# Mutating a minibinder against ribonuclease VapC

The binder covers a mostly helical surface of ribonuclease VapC from Pseudomonadota, where aliphatic and aromatic side chains lie among charged residues and short loops.

Target sequence: MYLLDTNIISELRKGGRADPGVTAFFATLAAEDIYLSVLTIGEIRRGLENIRNRGDREQAARLEAWLDMVVADYADRILGFDLDCAQLWGRLMSPSPQHPIDKQIAAIALIYDLTVVTRNTEDFKSTGVRCINPFSPPLVT

The starting design, a 79-residue minibinder: DPEEEDERLKDILFFLGGMRVVKMVRDEGKPEEALEFFKFTKSFNRTDITGMTLLFIPDLKKLGPAAKEVVEAMEEYVQ

Computed backbone of the complex, before any changes:
Amino acid sequence: MYLLDTNIISELRKGGRADPGVTAFFATLAAEDIYLSVLTIGEIRRGLENIRNRGDREQAARLEAWLDMVVADYADRILGFDLDCAQLWGRLMSPSPQHPIDKQIAAIALIYDLTVVTRNTEDFKSTGVRCINPFSPPLVT
Amino acid sequence: DPEEEDERLKDILFFLGGMRVVKMVRDEGKPEEALEFFKFTKSFNRTDITGMTLLFIPDLKKLGPAAKEVVEAMEEYVQ
Repeated sequence: MYLLDTNIISELRKGGRADPGVTAFFATLAAEDIYLSVLTIGEIRRGLENIRNRGDREQAARLEAWLDMVVADYADRILGFDLDCAQLWGRLMSPSPQHPIDKQIAAIALIYDLTVVTRNTEDFKSTGVRCINPFSPPLVT
Repeated sequence: DPEEEDERLKDILFFLGGMRVVKMVRDEGKPEEALEFFKFTKSFNRTDITGMTLLFIPDLKKLGPAAKEVVEAMEEYVQ
């Protein structure tokens, strides 16, 4: 059971040029293994509103219709940031308040017993959350 | 970079859309609605959606005849 970092999803847009580790990882996944946080939905909404505020209202309306349909149908895989998550997040933010969004993601993953899939596993090390980086290691030559 | 942020947003939405197509066919028995939803995605002018489409075709093929029309539409799109 996995909680995805959106940067992993963006690698998949490269198609045949995508990192082979990322491609192999996604080839083994079933849809029911994948979760997203409400923070990811908030990130999508922020980007959508940026498009709208720049004057691309038609594009923003199409993306909004898309987002509404996905949220309605995928709601059971979108994990909330509730009181338990907030209390745990507060613990993770002391004494070191760096990476507050990553620590919110970690709090959700810890409460729901999920593995975070991210390129930036170092940003999660202080939290104790299970992480995997599906990217292939760099060659040492 | 606003253009790269817009593309990231679209990447996430199109990935979630592909997951929705799989869910509609597999879990809800709604392959006709999944096909109409996939056709809606083609209205976005985006060259990289081919990679996302190729990702979900194998999962849909495993579902057998129920997914046939959706798989055919996706395969036609990526040609």

Binder helix 1 supplies most of the interface, supported by helices 2 and 3. All structures and binding effects here are computed, not measured. Each variant is made from the running best, initially the starting design, and compared with it.

## D11N

What happens when D11 in helix 1 loses its charge? Predicted binding stays about the same. Aspartate lies against target S10 and forms a salt bridge with target R13, while asparagine only rests against R13. The bridge appears dispensable.

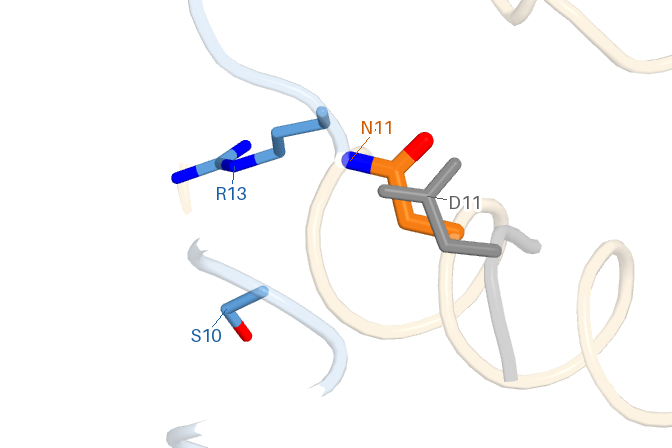
D11N beside target S10 and R13, with the old side chain gray, the new one orange and target residues blue. Each close-up shows one of several predicted models, with close polar atoms joined by dashes; only those that persist from model to model count as bonds in the text.

## L9T+F44N

How does the binder fare with smaller, polar residues in helices 1 and 2? L9T+F44N is computed to be roughly neutral. Threonine keeps leucine's contacts with target I44 and G47 but loses L48. Binder F44 lies against target R62, L63 and W66, whereas asparagine only grazes R62. Neither large side chain seems essential.

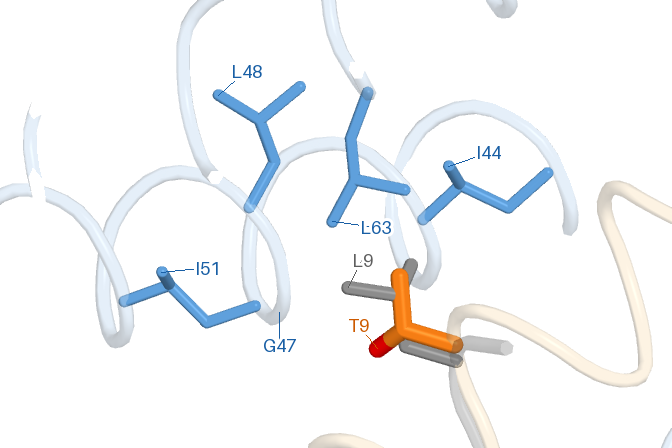
L9T near target I44, G47 and L48.

## R8E

Does reversing a charge in helix 1 matter? R8E has little predicted effect. Arginine's hydrogen bonds to target T6 and N7 and its salt bridge with E43 give way to a faint touch on S10. New packing elsewhere, including binder I12 against target I9, may compensate.

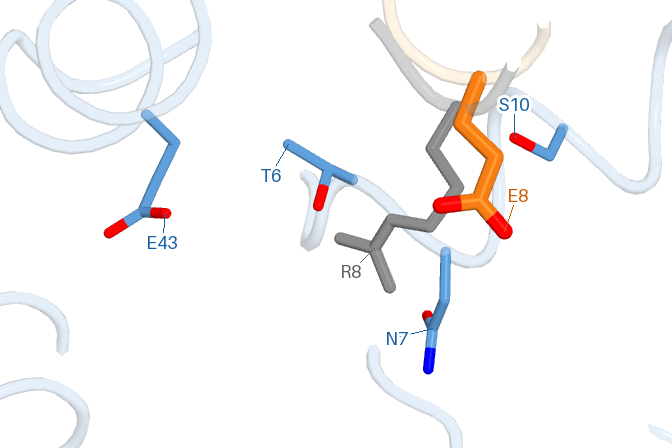
R8E with target T6, N7, S10 and E43.

## L13D

What does aspartate do in place of helix 1's L13? L13D is predicted to diminish binding sharply. Leucine nestles among target I44, L63, W66 and L67, and the variant cannot be placed reliably on the target. A likely cause is the cost of stripping water from a charged group in this nonpolar pocket.

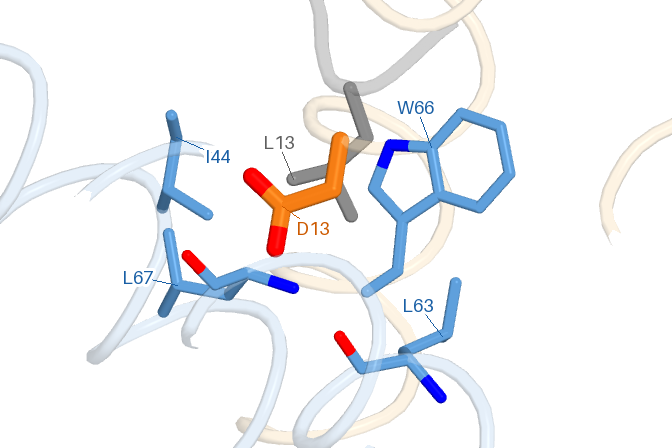
L13D laid onto the earlier design's pose, among target I44, L63, W66 and L67.

## R8T+L16F

What if one helix 1 side chain shrinks while another grows? R8T+L16F leaves computed binding essentially unchanged. Threonine gives up arginine's polar bonds, again suggesting that they are optional. Phenylalanine keeps leucine's contacts with target L36 and V70 and adds I34 and Y74, so there seems to be room for a ring. The starting design remains the running best.

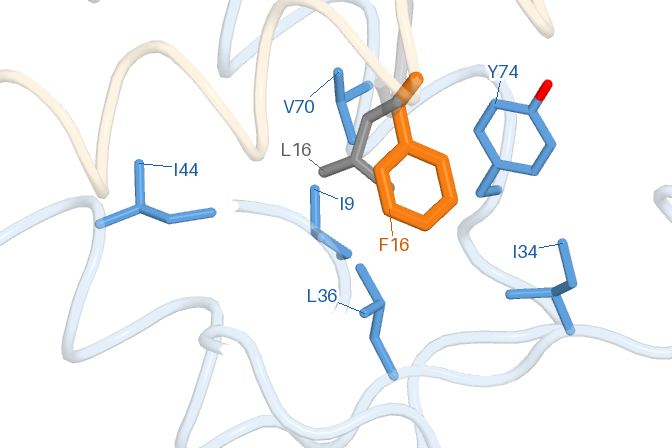
L16F among target I34, L36, V70 and Y74.

## F37R

How does arginine compare with F37 in helix 2? F37R is predicted to boost binding and becomes the running best. Phenylalanine rests on target W66 and M69. Arginine leaves W66, keeps M69 and forms a salt bridge with target D73. It probably suits this boundary because its hydrocarbon stem can cover methionine while its charged tip reaches the acid.

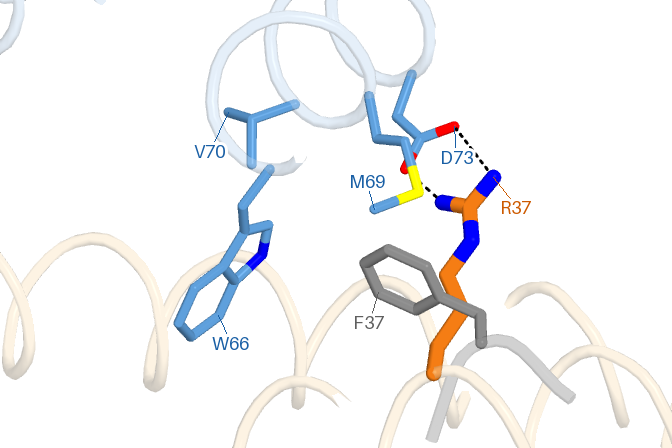
F37R beside target W66, M69 and D73.

## E4R+M52V

What comes of a charge reversal in helix 1 and a shorter side chain in helix 3? E4R+M52V is computed to be unfavorable. Binder position 4 has no lasting target contact in either form. Methionine spans target I9, L12 and R13, but valine reaches only L12. Lost reach is a plausible cause, though the two mutations are not separated.

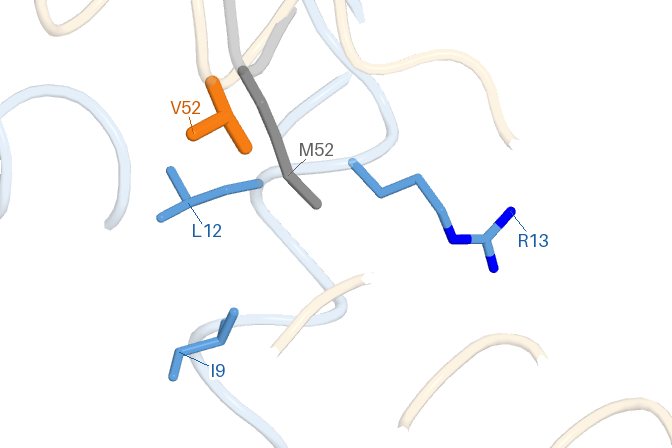
M52V with target I9, L12 and R13.

## E7M+L9H

How do methionine and histidine fare together in helix 1? E7M+L9H is predicted to diminish binding greatly. Beforehand, binder E7 brushes target R13 and binder L9 sits against target I44. Afterward, no dependable bound arrangement emerges. Since threonine is tolerated at position 9, histidine's combination of bulk and polarity may be the difficulty, but E7M could contribute.

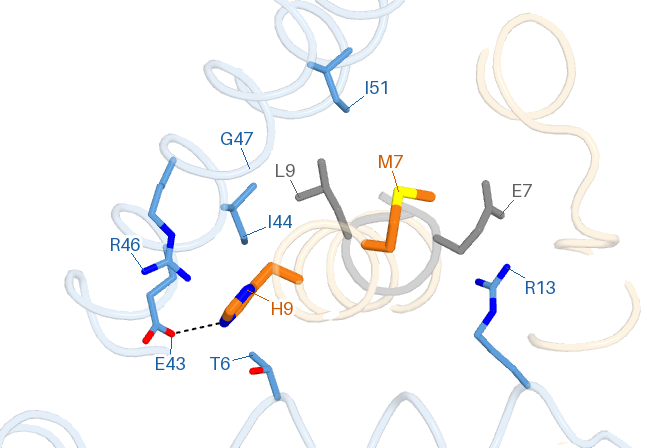
E7M+L9H near target R13, I44 and G47.

## F14L+M52V

What if M52V is paired with F14L in helix 1? This combination is also computed to be unfavorable. Leucine barely reaches target W66, which phenylalanine packs against, and valine retains only a light touch on target L12. Two setbacks sharing M52V cast suspicion on it without isolating it.

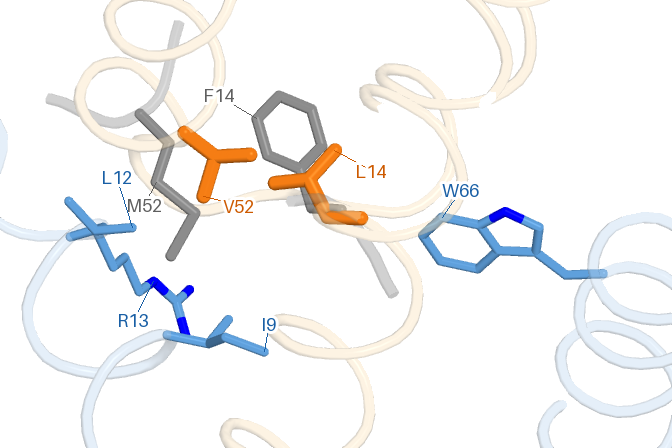
F14L+M52V with target I9, L12, R13 and W66.

## D59K

What follows from swapping an acid for a base in helix 3? D59K is predicted to boost binding strongly and joins F37R in the running best. Aspartate makes no stable contact. Lysine lies against target F26 and hydrogen-bonds to the backbone of F26, A27 and L29. A target helix ends here, and its exposed carbonyl oxygens probably welcome a positive charge on a long side chain.

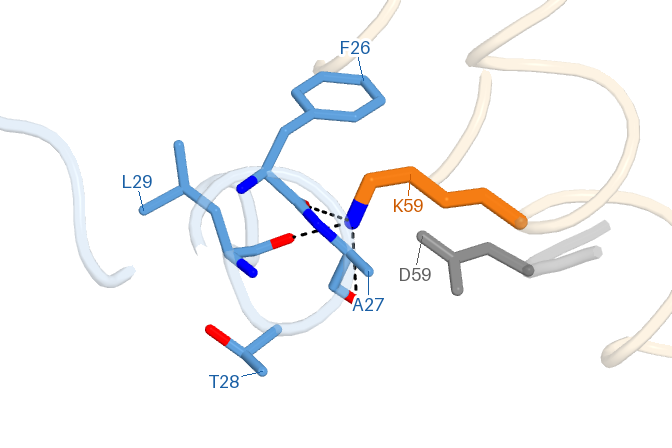
D59K beside target F26, A27, T28 and L29.

## R26N

Does asparagine in place of helix 1's R26 make a difference? Predicted binding hardly moves. Arginine forms a salt bridge with target E32, while asparagine finds no steady partner. Water competes well for exposed charges, which may explain why the bridge counts for little.

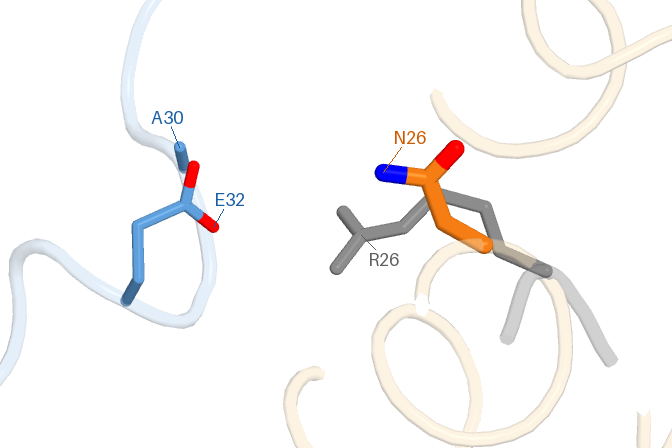
R26N near target A30 and E32.

## P2R

What does arginine do at the start of helix 1? P2R is computed to be about neutral. Proline skims target R54, and arginine packs against it, bringing two positive charges close. Added contact and repulsion may cancel.

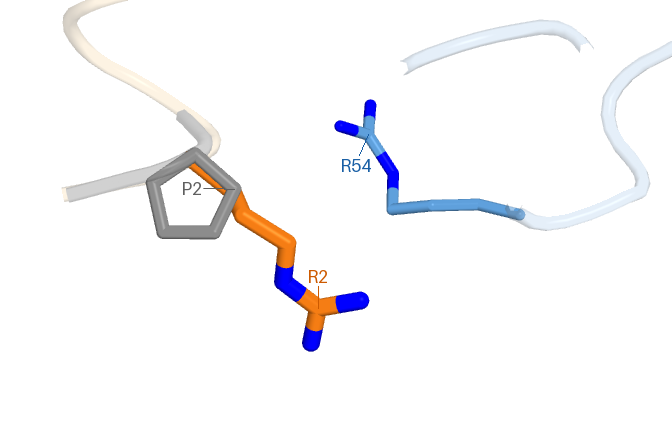
P2R next to target R54.

## L9W+G51E

How does the design respond to larger residues in helices 1 and 3? L9W+G51E is predicted to diminish binding. Tryptophan extends leucine's contacts with target I44 and G47 to L48, I51 and L63, but binder D6 loses its packing on I51 and binder K10 its hydrogen bond to target Q59. Glutamate, like glycine before it, only brushes the target around R13 to G15. The large ring may displace its neighbors, although G51E could also be responsible.

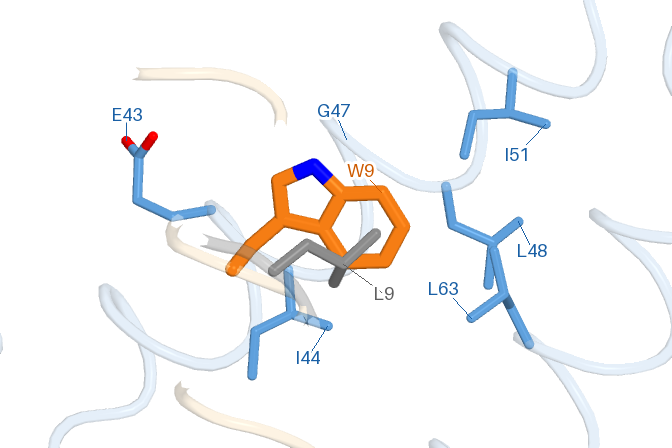
L9W among target I44, G47, L48, I51 and L63.

## L13Q+D48P

What results from glutamine in helix 1 and proline in the loop before helix 3? L13Q+D48P is computed to be highly unfavorable. Binder L13 packs with target I44, W66 and L67, and binder D48 grazes target R13, but the variant's placement is too uncertain to describe. As with L13D, a polar group probably suits the pocket poorly, and proline may also strain the loop.

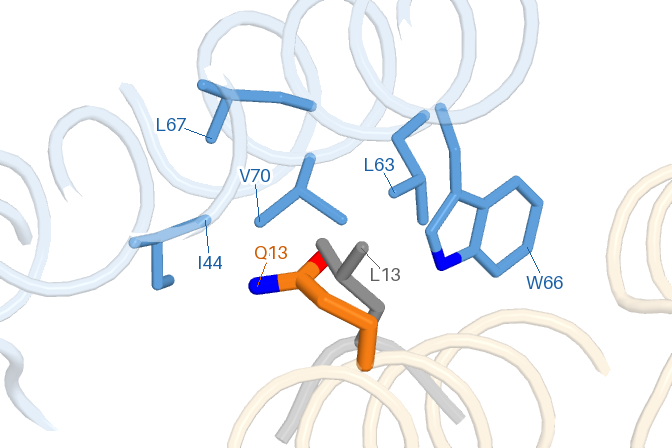
L13Q laid onto the earlier design's pose, with target I44, W66 and L67.

## G17S+R46T

What do small hydroxyl side chains do in helix 1 and the loop after helix 2? G17S+R46T is computed to be favorable, and both mutations are carried forward. Where glycine scarcely meets target W66, serine hydrogen-bonds to it, while the backbone of binder L13 loses its own bond to W66. Threonine lightly touches target Q59, whereas arginine has no steady partner. Either mutation could supply the gain.

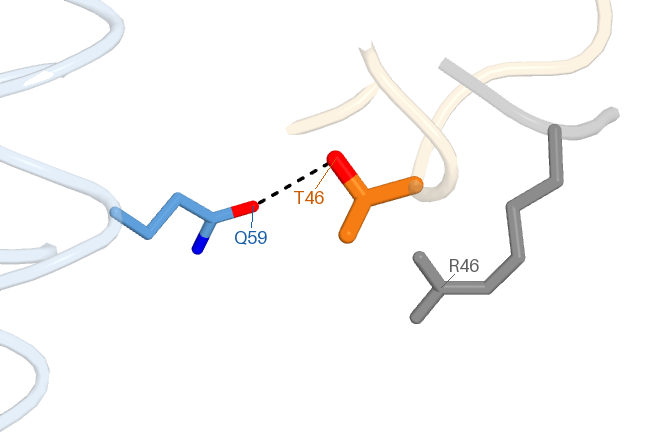
R46T near target Q59, with the old binder laid onto the new pose.

## K10Q+F40I

What happens when helix 1 loses a charge and helix 2 a ring? K10Q+F40I is predicted to boost binding and becomes the running best. Glutamine drops lysine's hydrogen bond to target Q59, keeps L63 and adds W66. Isoleucine gives up phenylalanine's packing on target W66 and only grazes M69. Meanwhile, binder F44 shifts from target L63 to A65 and M69, and binder N45 meets W66. Repacking around this tryptophan may explain the gain, which belongs to the pair.

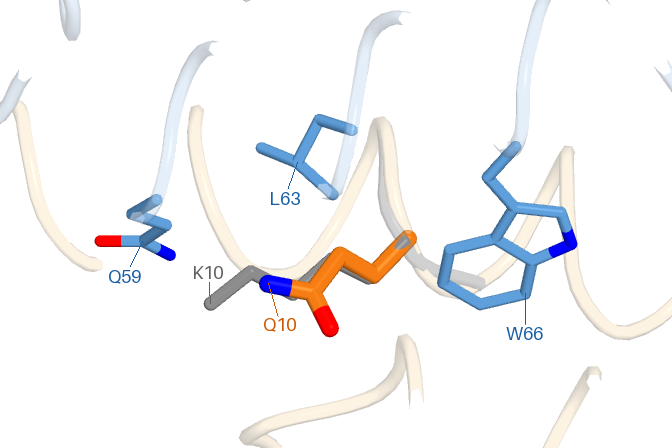
K10Q with target Q59, L63 and W66.

## K10Q+G17S+F37R+F40I+R46T+D59K

These mutations together give the best design overall. Its interface is modelled with confidence, and its predicted binding is far better than that of the starting design.

Final sequence: DPEEEDERLQDILFFLSGMRVVKMVRDEGKPEEALERFKITKSFNTTDITGMTLLFIPKLKKLGPAAKEVVEAMEEYVQ

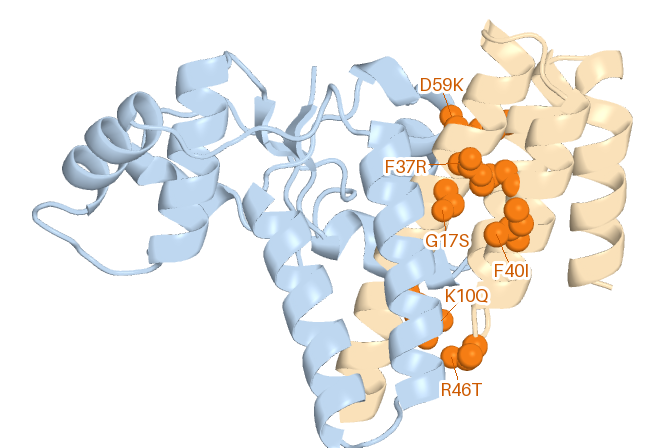
The final complex, with the target pale blue, the binder pale orange and side chains that differ from the start as orange spheres.

## What this VapC surface wants from a binder

The predictions favor a nonpolar face on binder helix 1, with L13 in the pocket formed by target I44, W66 and L67. Binder I12, F15 and M19 extend that face, though none is varied, and position 16 appears to accept leucine or phenylalanine. A long nonpolar side chain seems preferable at binder position 52.

Around this core, the predictions favor long, positive side chains at two sites: binder K59 at the end of a target helix and binder R37 beside target D73. Near target W66, they favor binder Q10 and S17, each tested only with its companion, I40 and T46 respectively. The salt bridges from binder positions 8, 11 and 26 appear optional.

Above all, the predictions argue against a charged or polar residue at binder position 13. More tentatively, because the evidence comes from paired mutations, they argue against histidine or tryptophan at position 9 and against shortening M52 to valine.